The target is serine acetyltransferase from Bacteroidales, possibly a single domain of it.

Target sequence: MVVDYKKFQTWHKKSFLSMFFGLPEFRYLFFYRLRINCLIFRILLKPLQFFNCHNLFIGCSDIGGGLFIEHGFSTIVSCAKMGENCMINQQVTIGWKSIIGDNVKIRTGAFIKDRVVIGNDVIIGAGAVVIRDVPPHSIVVGTPARVIKTRNSESEPWVEVG

Starting nanobody (VHH), numbered sequentially along the chain: QVQLVESGGGLVQAGGSLRLSCAASGFTVGTYSMAWFRRAPGKEREFVAAIVRYGPTTFYTDSVKGRFTISRDHAKNTVSLQMNSLRPEDTAVYYCAAAVRGPYAESEEDAEYWGQGTRVTVSA

Nothing here rests on measurement; every structure and every outcome is a prediction.

Round 1 sets the Thr57→Gln variant, altered in the binder's CDR2, against the starting design: the variant is predicted to bind more weakly. Thr57 rests against the target's Lys81 and Ile99, whereas with glutamine the binder cannot be placed on the target with confidence. A short, branched side chain may fit this spot better than a long polar one. The starting sequence remains the working design.

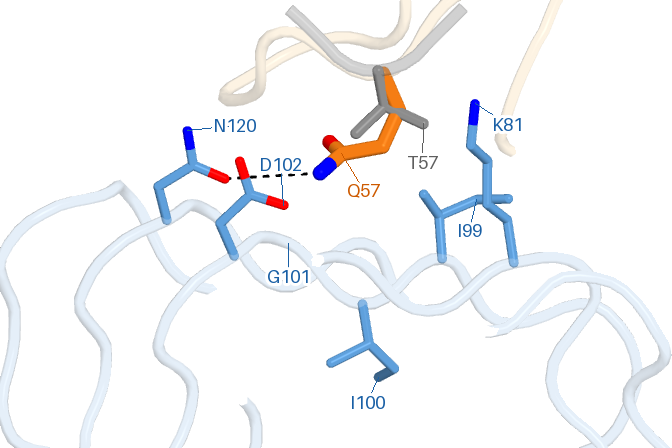
Thr57→Gln with target residues including Lys81 and Ile99, showing the old side chain in gray, the new one in orange and the target's residues in blue. The close-ups each come from a single predicted structure, whose polar contacts are dashed; only those that persist from model to model count as bonds in the text.

In round 2, with Glu106→Val in place in CDR3, the binder is predicted to underperform the working design. Glu106 only grazes the target's Lys97, yet the valine variant yields no reliable model of the complex. So slight a contact explains little, although attraction between the acid and the lysine could matter even at a distance. Glu106 stays.

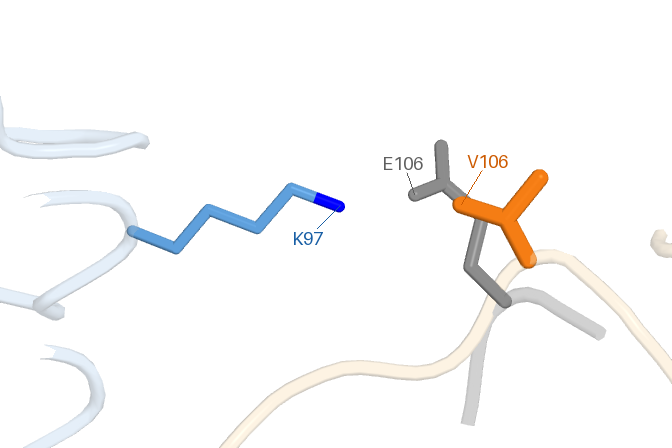
Glu106→Val, laid onto the earlier design's pose, with the target's Lys97.

For the Tyr104→Arg variant of round 3, also in CDR3, the computed strength of binding shrinks. The tyrosine lies against the target's Ile99, and with arginine the binding geometry becomes uncertain. An aromatic ring is probably a better partner for a nonpolar isoleucine than a flexible, charged side chain is. Tyrosine is retained.

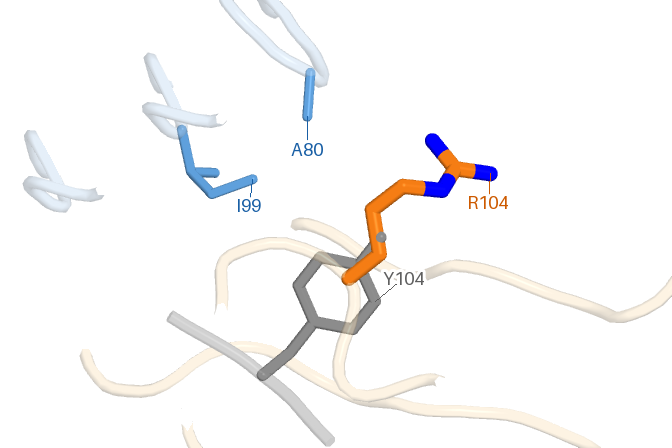
Tyr104→Arg, superimposed on the earlier design's pose, with the target's Ala80 and Ile99.

Under Phe59→Leu in CDR2, tried in round 4, predicted binding to the target is worse. Phe59 contacts the target's Lys81 and Ile99, while the leucine variant has no dependable placement. Both side chains are hydrophobic, which suggests that the size or flat face of the ring matters as well. The replacement is dropped.

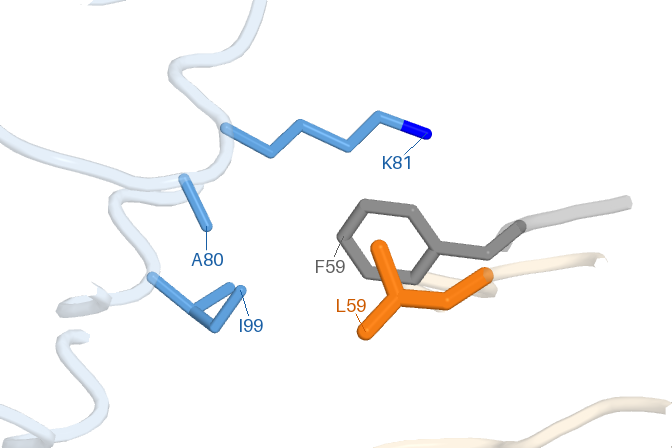
Phe59→Leu with the target's Ala80, Lys81 and Ile99.

Taken alone, the Gly55→Leu variant of round 5 is expected to bind the target more tightly than the working design. Glycine at this CDR2 position has no side chain and makes no lasting contact. Leucine reaches the target's Gly101, Val117 and Gly119. The two target glycines plausibly leave room beside the valine for a branched nonpolar group, which can then shield that surface from water. Leu55 enters the working design.

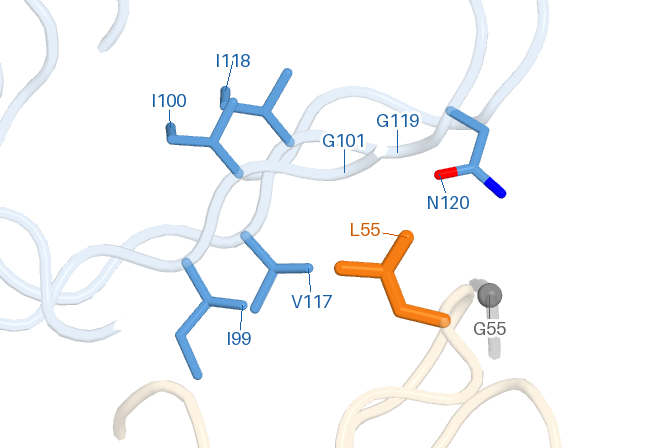
Gly55→Leu with target residues including Gly101, Val117 and Gly119.

In round 6, Ala105→Ile in CDR3, compared with the working design, is predicted to enhance affinity for the target greatly. Alanine has no persistent contact, and isoleucine merely brushes the target's Arg115, so direct packing does not account for a gain of this size.

Other parts of the interface shift, however. The binder's Arg53 now packs against the target's Asp133, its Tyr54 meets the target's Val134, and its Tyr104 forms a hydrogen bond to the backbone of the target's Lys97. In exchange, the binder's Arg53 and Pro103 lose touch with the target's Val117 and Ile99, respectively. One possible reading is that the bulkier, β-branched residue shapes CDR3 and alters how the binder sits. Ile105 is carried forward with Leu55.

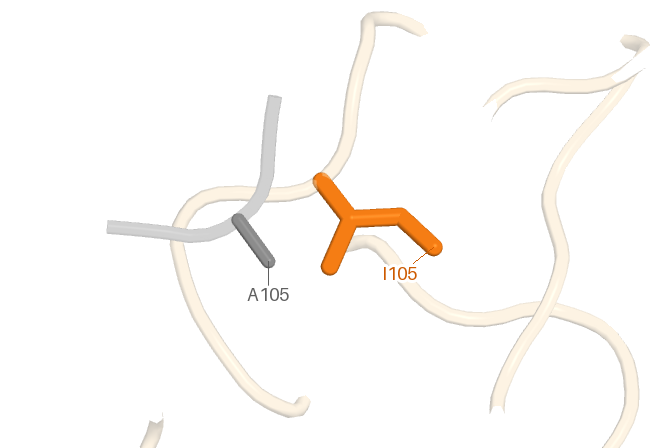
Ala105→Ile, with no target residue near enough to be drawn.

Round 7 compares the Ser33→His variant, altered in CDR1, with the working design: the variant is predicted to bind more tightly. Serine does not engage the target consistently, whereas histidine leans on the target's Val117 and hydrogen-bonds to its Asp133. The imidazole ring seems suited to a place where nonpolar and acidic residues adjoin, since it offers both a flat face and a hydrogen-bond donor. His33 joins Leu55 and Ile105 in the working design.

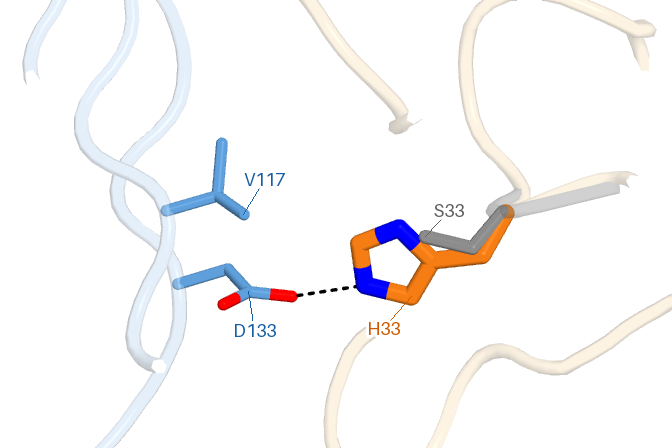
Ser33→His with the target's Val117 and Asp133.

With His33→Asn in place in round 8, the binder is predicted to fall far short of the working design. Where histidine engages both Val117 and Asp133 of the target, asparagine leaves no trustworthy model of the complex. An amide can also donate a hydrogen bond, so that ability alone appears insufficient without the reach and packing surface of the ring. His33 is kept.

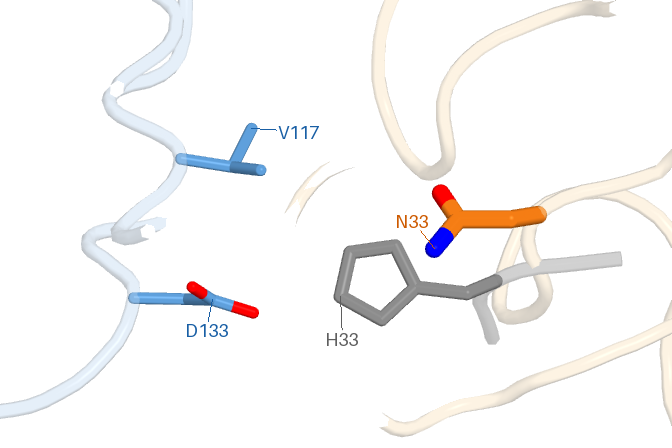
His33→Asn with the target's Val117 and Asp133.

For the Leu55→Arg variant of round 9, the modelled strength of binding drops sharply. Leucine covers the target's Gly101, Val117 and Gly119, but the arginine variant settles into no convincing arrangement. A long, charged side chain would be costly to bury against this uncharged patch, which may account for the loss. The working design keeps leucine.

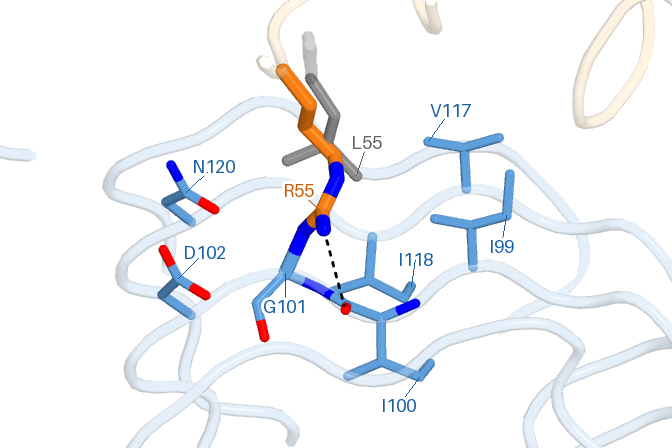
Leu55→Arg with target residues including Ile99, Gly101, Asp102 and Val117.

Under His33→Asp, in round 10, computed binding to the target is worse. Histidine's contact with the target's Val117 and its hydrogen bond to Asp133 give way to a carboxylate close to that same acidic residue. Repulsion probably contributes, but it cannot be the whole explanation at this position, because neutral asparagine fares worse still. What the two variants share is the loss of the ring. Histidine remains.

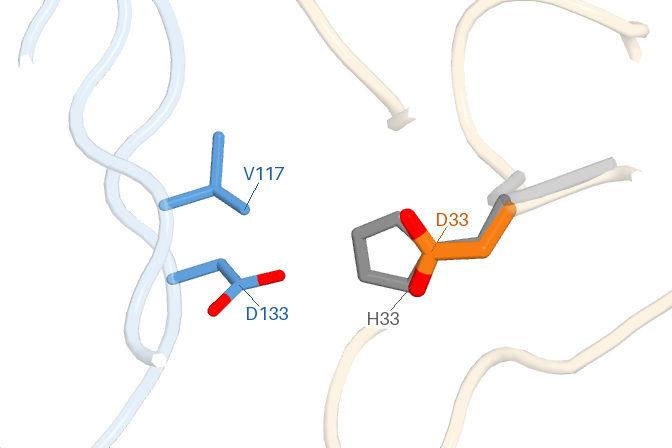
His33→Asp with the target's Val117 and Asp133.

Taken alone, the Arg53→Tyr variant of round 11 is expected to bind far less tightly than the working design. Arg53, in CDR2, both packs against the target's Asp133 and forms a salt bridge with it. Tyrosine keeps no stable hold on the target, and the binder's His33 also loses its contact with the target's Val117. The charge pair thus appears to be an anchor that helps hold neighbouring contacts in place. Arg53 stays.

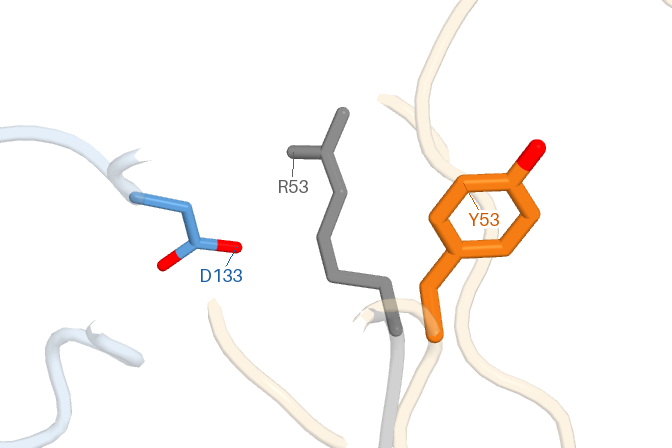
Arg53→Tyr with the target's Asp133.

In round 12, Ala99→Asn in the binder's CDR3 is predicted to leave affinity about level with that of the working design. Neither side chain makes regular contact with the target, consistent with a position that contributes little directly. The replacement is not adopted.

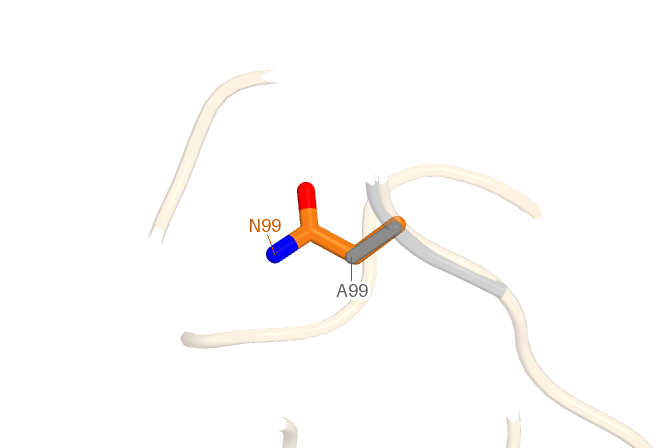
The binder's Ala99→Asn, with no target residue close enough to be shown.

Round 13 sets the Pro56→Asp variant against the working design: the two are predicted to bind about equally. Although this CDR2 position lies between the binder's Leu55 and Thr57, neither proline nor aspartate engages the target steadily. Losing proline's rigidity and adding a charge both seem tolerable here. The working design is unchanged.

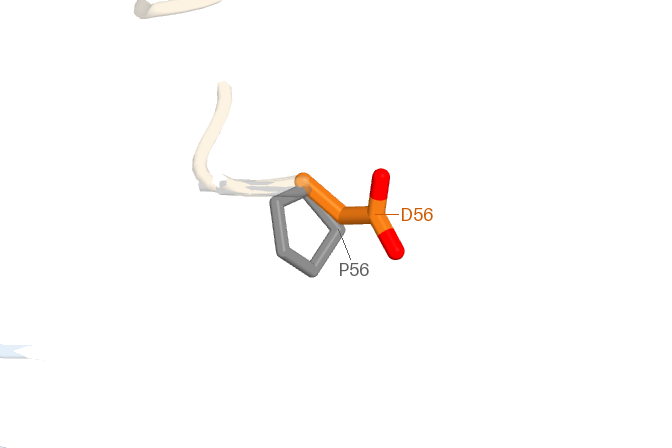
Pro56→Asp, with no target residue within drawing distance.

With Leu55→Asp in place in round 14, the binder is predicted to underperform the working design by a wide margin. Aspartate trades leucine's contacts with the target's Gly101, Val117 and Gly119 for a salt bridge to its Lys81 and packing against its Ile99. The binder's Thr57 also gains a hydrogen bond to that lysine. These polar interactions must compete with water, and they apparently do not repay the lost nonpolar packing. Leu55 is retained.

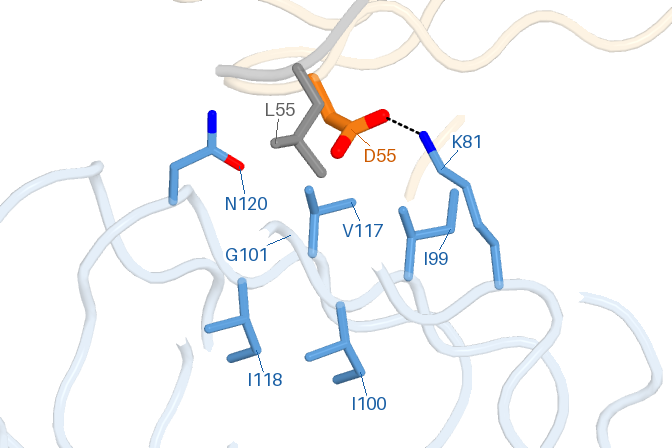
Leu55→Asp with target residues including Lys81, Ile99, Gly101 and Val117.

For the Tyr54→Phe variant of round 15, in CDR2, the predicted strength of binding persists more or less unchanged. Both rings lie along the target's Asp133, Val134, Pro135 and Pro136. The ring therefore seems to supply the interaction, as is common against proline, with the hydroxyl adding little. The working design keeps Tyr54.

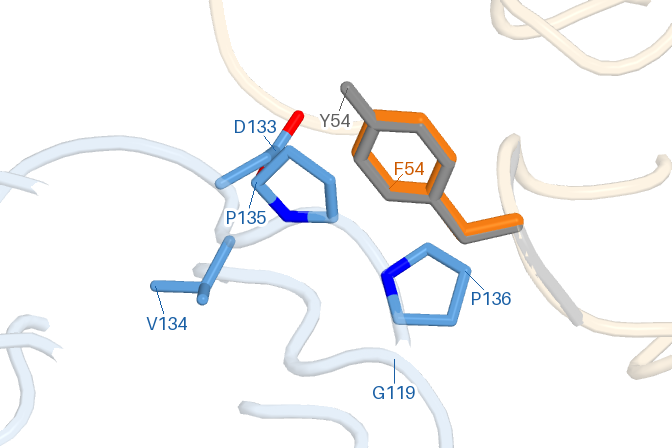
Tyr54→Phe with the target's Gly119, Asp133, Val134, Pro135 and Pro136.

Under Val29→Ile in CDR1, in round 16, modelled binding to the target is essentially unaffected. Neither residue has a sustained contact with the target, so the extra carbon presumably finds nothing there to pack against. Val29 remains.

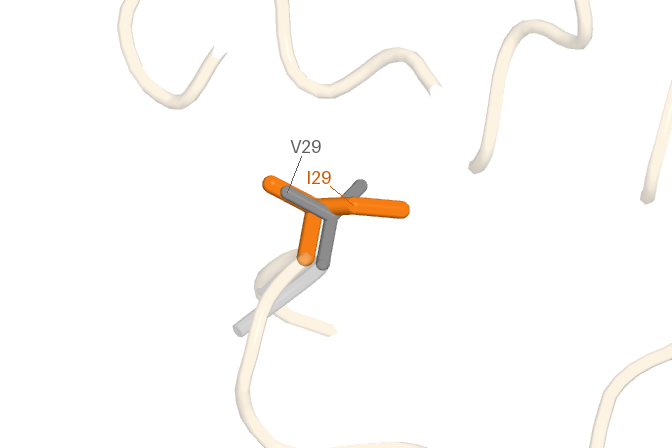
Val29→Ile, with no target residue near enough to appear.

Taken alone, the Leu55→Glu variant of round 17 is expected to bind much less tightly than the working design. Like aspartate, glutamate forms a salt bridge with the target's Lys81 and touches its Ile99, giving up leucine's contacts with the target's Gly101, Val117 and Gly119. The binder's His33 loses its packing against Val117 as well. Arginine, aspartate and glutamate all incur large predicted losses at position 55, which points to a preference for a nonpolar side chain over a charge of either sign. The replacement is set aside.

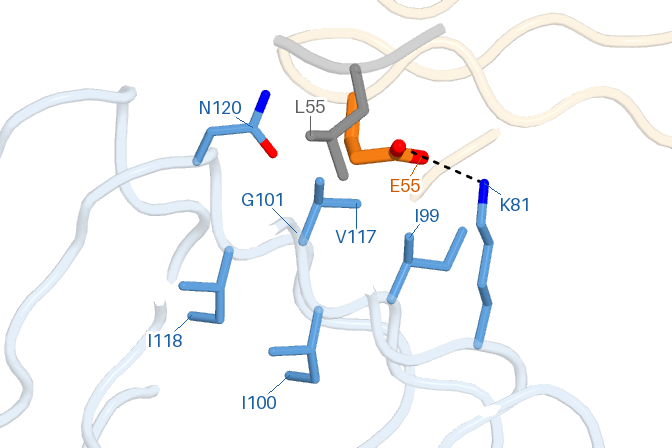
Leu55→Glu with target residues including Lys81, Ile99, Gly101 and Val117.

The best design of the series carries Ser33→His, Gly55→Leu and Ala105→Ile. It is predicted to bind far better than the starting design, and its interface is modelled with confidence.

Final sequence: QVQLVESGGGLVQAGGSLRLSCAASGFTVGTYHMAWFRRAPGKEREFVAAIVRYLPTTFYTDSVKGRFTISRDHAKNTVSLQMNSLRPEDTAVYYCAAAVRGPYIESEEDAEYWGQGTRVTVSA

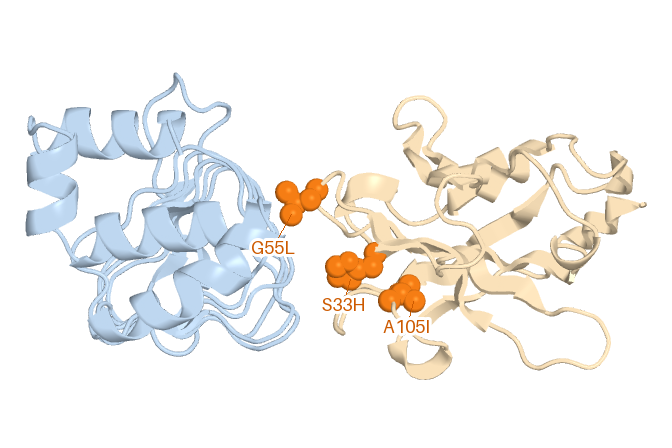
The whole final complex, with the target in pale blue, the binder in pale orange and the side chains that differ from the start as orange spheres.

Against this loop surface of the target, the predictions favor a binder that covers the nonpolar residues and meets the charged ones with complementary groups. Binder position 55 does best with a nonpolar side chain, leucine, over the target's Gly101, Val117 and Gly119. Histidine at position 33 spans the target's Val117 and Asp133, and arginine at position 53 pairs with that aspartate. An aromatic ring at position 54, either tyrosine or phenylalanine, follows the target from Asp133 to Pro136. The binder's Thr57, Phe59 and Tyr104 gather on the target's Ile99, and each is preferred to the one alternative tried.

In CDR3, the predictions strongly favor isoleucine over alanine at position 105, probably for an indirect reason. Glutamate is preferred to valine at position 106, and in the final model it forms salt bridges with the target's Lys97 and Arg115. The binder's Tyr104 hydrogen-bonds to both of these residues, while its Pro103 packs against Arg115 and its Asp110 forms a salt bridge with it, although neither of those two positions is varied.

The predictions argue against a charge at binder position 55, even one that gains a salt bridge, against small polar or acidic residues at position 33, and against giving up the arginine at 53 or the rings at 59 and 104. The replacements tried at binder positions 29, 56 and 99, which lack lasting contact with the target, make little predicted difference.